Interviewer: The target is a bacterial four-helix bundle protein: MTQPSSKYDLEERTAQFGESVIILCRTIKQDSICSPIINQLIRSATSIGANYSEANAASSRKDFSNKIFICKKEAQETRHWLRMLRTALPSLAEPPEPIVSECQELTLIFQKITSSLRQNTGTLKIDKLKI

The starting binder is a nanobody, numbered sequentially along its chain: QVQLVESGGGLVQAGGSLRLSCAASESISSFKTMGWFRQAPGPEREFVATIRLSRGSTYYRNSVKGRFTISRDNAKNTVYLQMNNMKPEDTAVYYCAALGRGIYMPVDSADYWGQGTQVTVSS

Predicted structure:
Amino acid sequence: MTQPSSKYDLEERTAQFGESVIILCRTIKQDSICSPIINQLIRSATSIGANYSEANAASSRKDFSNKIFICKKEAQETRHWLRMLRTALPSLAEPPEPIVSECQELTLIFQKITSSLRQNTGTLKIDKLKI
Amino acid sequence: QVQLVESGGGLVQAGGSLRLSCAASESISSFKTMGWFRQAPGPEREFVATIRLSRGSTYYRNSVKGRFTISRDNAKNTVYLQMNNMKPEDTAVYYCAALGRGIYMPVDSADYWGQGTQVTVSS
Repeated sequence: MTQPSSKYDLEERTAQFGESVIILCRTIKQDSICSPIINQLIRSATSIGANYSEANAASSRKDFSNKIFICKKEAQETRHWLRMLRTALPSLAEPPEPIVSECQELTLIFQKITSSLRQNTGTLKIDKLKI
Repeated sequence: QVQLVESGGGLVQAGGSLRLSCAASESISSFKTMGWFRQAPGPEREFVATIRLSRGSTYYRNSVKGRFTISRDNAKNTVYLQMNNMKPEDTAVYYCAALGRGIYMPVDSADYWGQGTQVTVSS
């Protein structure tokens, strides 16, 4: 039984990450180069929390594991779109380093969860992951 | 409601140092992010530095990296900005800001703001 601390509520953390990406994107003046990148970035970033919420409602360990794998893939994709956005907007004077750093941390968290599930450990304590 | 109070502003010679403080009316551990912004003559505040309070990770505007350091003291509910090797272009009103839940704090998205403290760097 894992009892997450209030500091490490992963459902809330992933939701806040998506919100932060939306806020970043609202600061950007749209053009024909940035708009497609922003569309992909918002989709992948907000999908992390959506799939984690579905994992929490999973009906089986296999379903949970599948949803966590999707969370990891969406986090990896979000990292890619952040890199594309930085290239499209080299004049983003203060780059979204907190968002980039959080995206990397979420990727590592989901990698640790998927690795733990593959080793058939039945309980994962989220607050013991380094974050 | 949460109040943020800046102090430590003033006049300093180029090359000198100042330390700004931002005291919060409640525990700073209740915020996700705190930081400093500044506004020189012109239309927009600009990001200076932020600290993610859960981990202590710090982020800086490129023009201040290596000269400014953001830090915190949880026991005093205070965030600091140590400003070294100051330049005339650092002259601005400096604002403390906080987010309860977010990790990214562009100019107009902070939940709480201080009233600002003037910093003037003479050449």

How does it sit?

Designer: All structures and binding outcomes here come from modelling, and none is measured. In CDR3, Ile103, Tyr104 and Pro106 rest on the target's helices at Ile23, Leu24, Thr27, Ile99 and Glu102. In CDR2, Arg52 and Arg55 pair with target Glu102 and Glu105, while Tyr59 lies against target Glu97, Pro98 and Ser101. Framework residues meet the target's loop at Glu94.

Interviewer: What about valine in place of Ile103, with phenylalanine in place of Tyr104?

Designer: Predicted affinity increases greatly, making this the incumbent. Val103 keeps target Glu102, adds Pro98 and Ile99, and hydrogen-bonds through its backbone to Ser20. Phe104 keeps target Leu24 and Ile99 and adds Ile23 and Glu94. Shedding a methylene and a hydroxyl may let the loop settle into this largely hydrophobic patch, though the credit is shared.

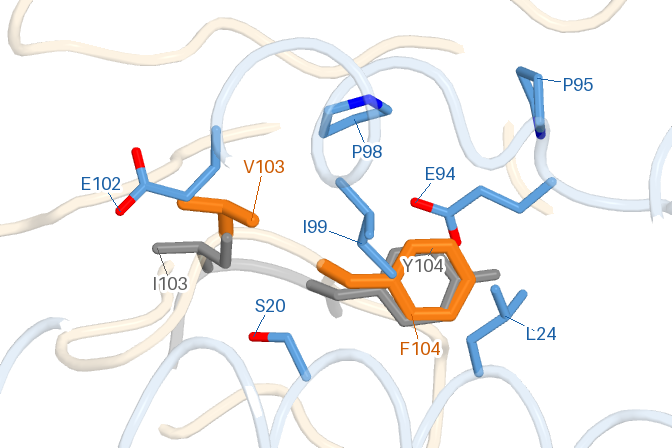
Positions 103 and 104 change to valine and phenylalanine near target Ser20, Leu24 and Ile99, with old side chains gray, new ones orange and target residues blue. Dashes in these pictures mark polar contacts in a single prediction; the discussion ignores those that don't recur across predictions.

Interviewer: Next comes leucine in place of Tyr59, with isoleucine in place of Gly100.

Designer: The variant badly underperforms in silico, and no reliable pose emerges. Tyr59 lies on target Glu97 and Pro98 in the incumbent, while Gly100 makes no lasting contact. Losing the ring or crowding the base of CDR3 could be responsible.

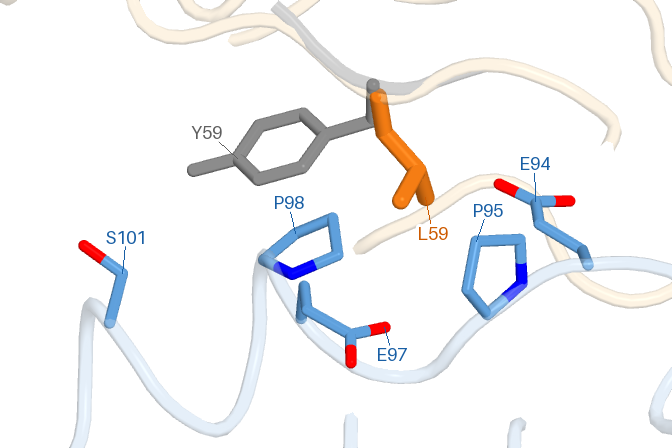
Leucine in place of Tyr59, laid onto the incumbent's pose near target Glu97 and Pro98.

Interviewer: And glutamate in place of Tyr59, with tyrosine in place of Phe104?

Designer: That is expected to hurt greatly, and the model cannot place the binder with confidence. Glutamate would bring negative charge near target Glu97, and tyrosine returns a hydroxyl to the hydrophobic patch. Either might contribute.

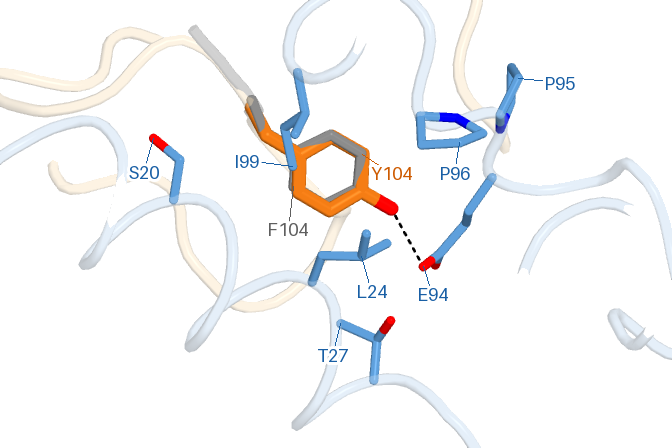
Tyrosine in place of Phe104, near target Leu24, Glu94 and Ile99.

Interviewer: How about aspartate in place of Ser30, with isoleucine in place of Val103?

Designer: It is predicted to bind much more weakly. Position 30, in CDR1, has no stable contact either way. Ile103 loses target Pro98, and despite some gains elsewhere, binder Phe47, Arg52 and Gly102 each lose a contact. The larger side chain may shift the interface, but the aspartate cannot be excluded.

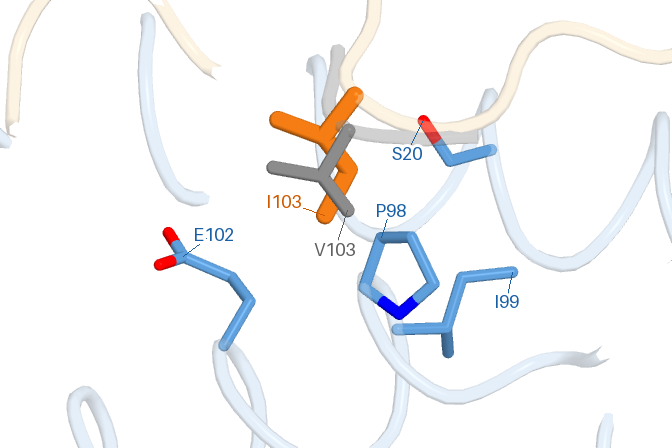
Isoleucine in place of Val103, near target Ser20, Pro98, Ile99 and Glu102.

Interviewer: What does valine in place of Thr33 do?

Designer: It is predicted to be helpful, and joins the incumbent. Neither side chain steadily touches the target from this CDR1 position, so the contacts don't explain the gain.

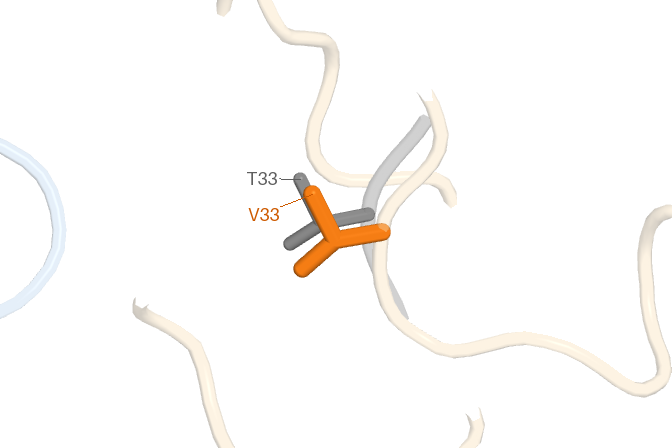
Valine in place of Thr33, with no target residue close enough to draw.

Interviewer: Take asparagine in place of Ser29, with lysine in place of Arg101.

Designer: Predicted affinity hardly moves, so the incumbent stays. Position 29 remains without a regular partner. In CDR3, Lys101 preserves the salt bridge to target Glu19 and also leans on Gln16, so either positive side chain seems to serve.

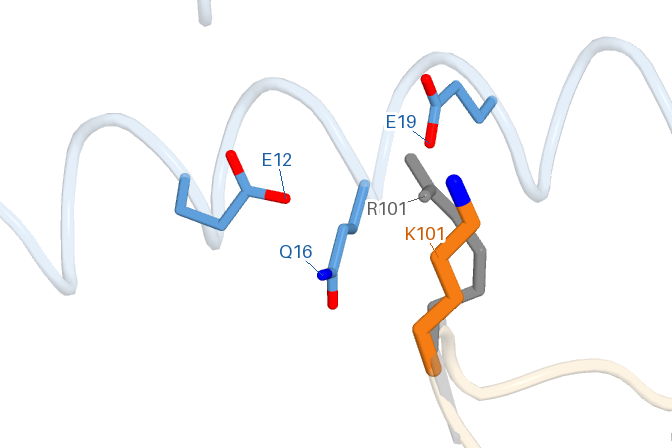
Lysine in place of Arg101, near target Glu12, Gln16 and Glu19.

Interviewer: And lysine in place of Arg55, with phenylalanine in place of Ser109?

Designer: The pair is predicted to be harmless, but is not carried forward. Lys55 retains the salt bridge to target Glu105. Phe109, in CDR3, rests on target Ile23, which serine only grazes, without evident benefit.

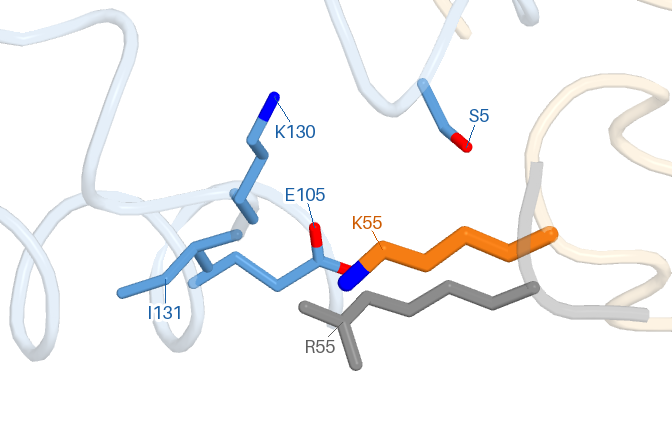
Lysine in place of Arg55, near target Glu105.

Interviewer: What happens with leucine in place of Phe104?

Designer: Predicted affinity decreases sharply, and no trustworthy pose remains. This lone edit removes the ring spanning target Ile23, Leu24, Glu94 and Ile99. Leucine is hydrophobic too, so size and flat shape probably matter.

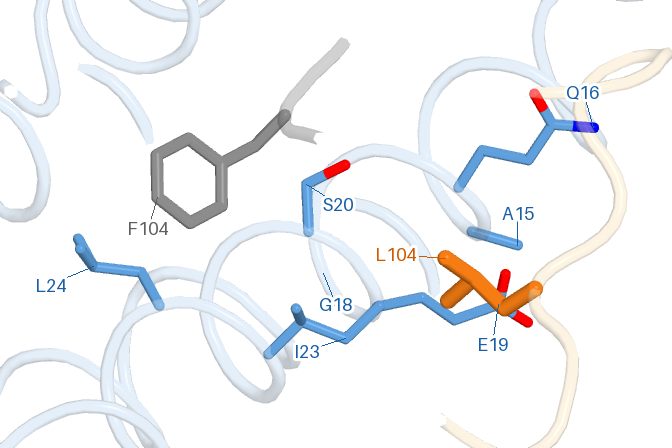
Leucine in place of Phe104, laid onto the incumbent's pose near target Ser20, Ile23 and Leu24.

Interviewer: Now consider serine in place of both Pro106 and Asp108.

Designer: This outperforms the incumbent in silico and replaces it. Ser106 only brushes target Ile23 and Thr27, where proline sits snugly, and position 108 has no steady partner either way. Binder Phe104 gains target Ser20 and binder Ser109 settles on Ile23, although binder Val103 loses Pro98. A looser CDR3 may fit better, or removing a negative charge may suit this glutamate-rich face.

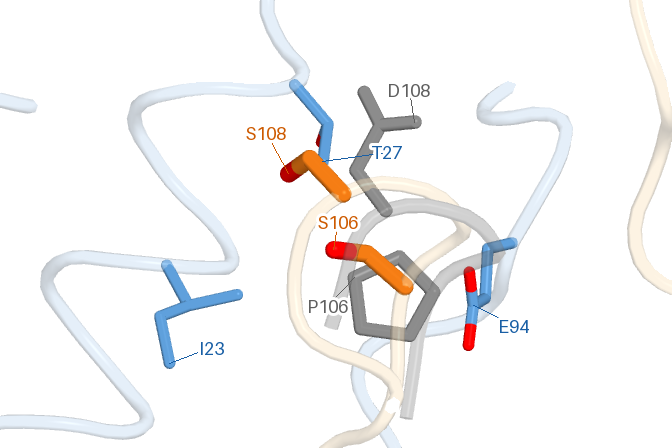
Serine in place of Pro106 and Asp108, with target Ile23, Thr27 and Glu94.

Interviewer: What about methionine in place of Arg55, with tryptophan in place of Phe104?

Designer: Together they are expected to hurt. Met55 still touches target Glu105 but cannot form the salt bridge. Trp104 stays in the hydrophobic patch, trading target Ser20 for Pro98. The cost could lie in lost charge, added bulk or both.

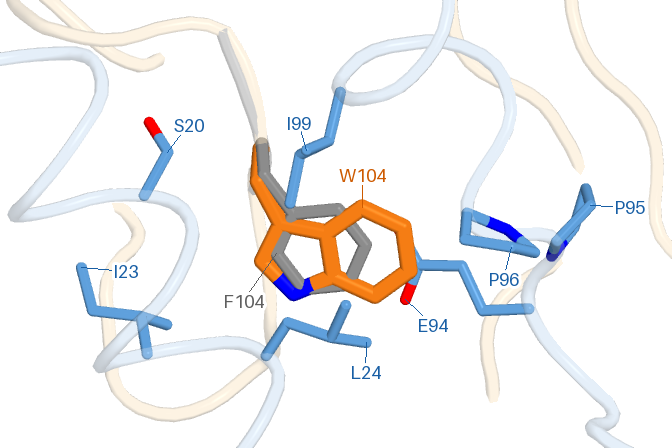
Tryptophan in place of Phe104, near target Ile23, Leu24, Glu94 and Ile99.

Interviewer: And lysine in place of Arg101, with histidine in place of Gly102?

Designer: Predicted binding is about level, and the incumbent stands. Lys101 gives up arginine's salt bridges to target Glu12 and Glu19. Where glycine offers a backbone hydrogen bond to target Gln16, His102 covers Gln16, Ser20 and Ile23 and hydrogen-bonds to Glu19. Gains and losses may cancel.

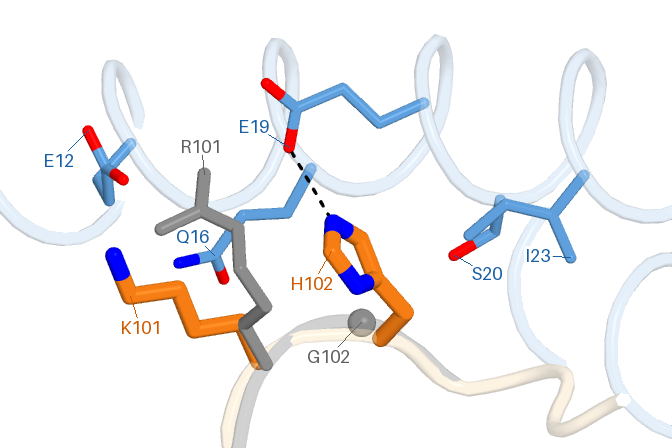
Lysine and histidine in place of Arg101 and Gly102, near target Glu12, Gln16 and Glu19.

Interviewer: How does serine in place of Arg101 fare, with leucine in place of Phe104?

Designer: It is predicted to be very harmful. Ser101 keeps target Gln16 but neither salt bridge. Leu104 loses target Ser20, Ile23 and Glu94 while gaining Pro98, and binder Phe47 also leaves Glu94. Leucine alone does badly in an earlier round, so serine's share is unclear.

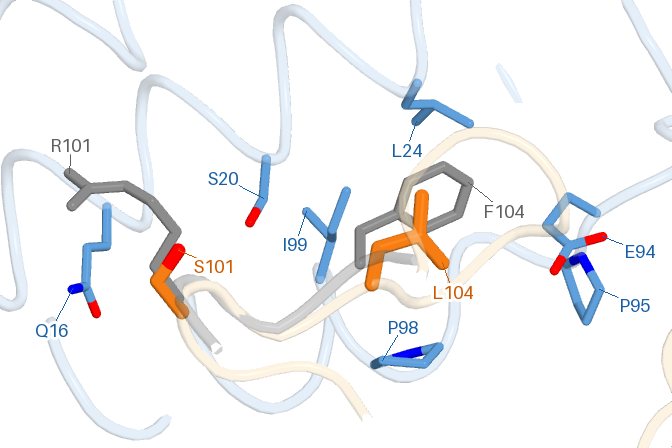
Serine and leucine in place of Arg101 and Phe104, near target Gln16, Leu24 and Ile99.

Interviewer: And serine in place of both Lys32 and Arg55?

Designer: That design is predicted to bind more weakly. Lys32, in CDR1, only grazes target Gln16, whereas Arg55 pairs with target Glu105, and neither serine holds a contact. The lost salt bridge is the likelier cause, echoing the methionine round, though neither round isolates it.

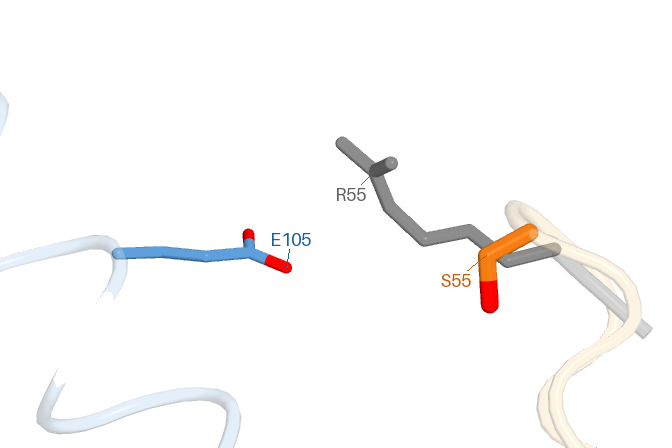
Serine in place of Arg55, near target Glu105.

Interviewer: What about asparagine in place of Gly102?

Designer: It is expected to make little difference, and is left out. Asn102 hydrogen-bonds to target Glu19 and the Gln16 backbone and touches Ser20 and Ile23, while binder Phe104 loses Ser20. There seems to be room for a polar side chain, but little reward.

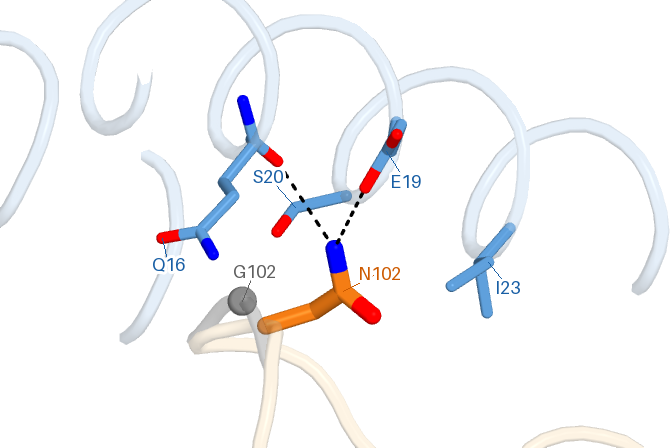
Asparagine in place of Gly102, near target Gln16, Glu19, Ser20 and Ile23.

Interviewer: And lysine in place of Arg101 by itself?

Designer: Predicted affinity is essentially unchanged, so arginine stays. Lysine keeps target Gln16 and the Glu19 salt bridge but drops Glu12, suggesting that second bridge is dispensable.

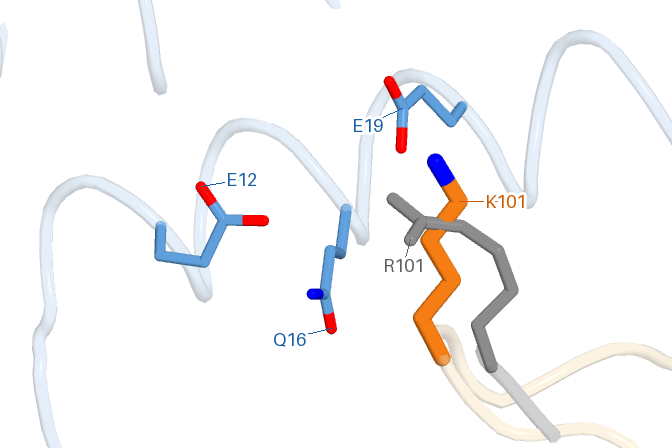
Lysine alone in place of Arg101, near target Glu12, Gln16 and Glu19.

Interviewer: Which design comes out best?

Designer: The one carrying Val33, Val103, Phe104, Ser106 and Ser108. It has a confidently modelled interface and is predicted to bind far more tightly than the start.

Its sequence is: QVQLVESGGGLVQAGGSLRLSCAASESISSFKVMGWFRQAPGPEREFVATIRLSRGSTYYRNSVKGRFTISRDNAKNTVYLQMNNMKPEDTAVYYCAALGRGVFMSVSSADYWGQGTQVTVSS

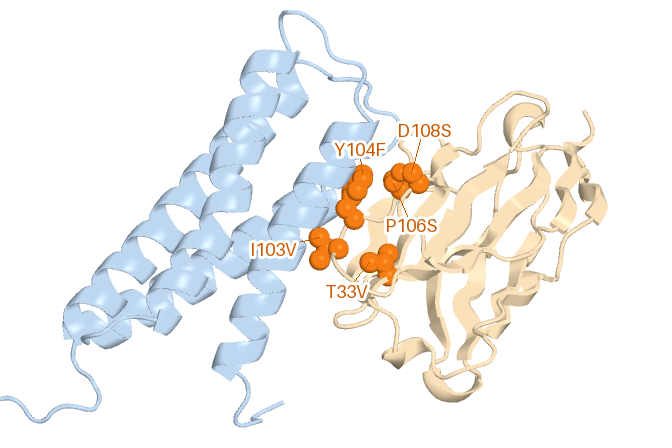
The final complex, with the target pale blue, the binder pale orange and side chains that differ from the start as orange spheres.

Interviewer: So what does this target want?

Designer: The predictions favor a hydrophobic CDR3 center: phenylalanine at 104 against target Ile23, Leu24 and Ile99, beside a compact valine at 103. Around it, they favor positive side chains facing the target's glutamates: arginine at 52 for Glu102 and Glu105, and arginine or lysine at 55 for Glu105 and at 101 for Glu19. Binder Phe47 and Tyr59 supply rings against target Pro95 and Pro98. Val33 and the serines at 106 and 108 are favored for less certain reasons, while added contacts at 102 or 109 bring no evident gain.

The clearest thing to avoid is leucine at 104. On evidence from paired edits only, the predictions also discourage tyrosine or tryptophan there, isoleucine at 103, replacing Tyr59 and removing the positive charge at 55.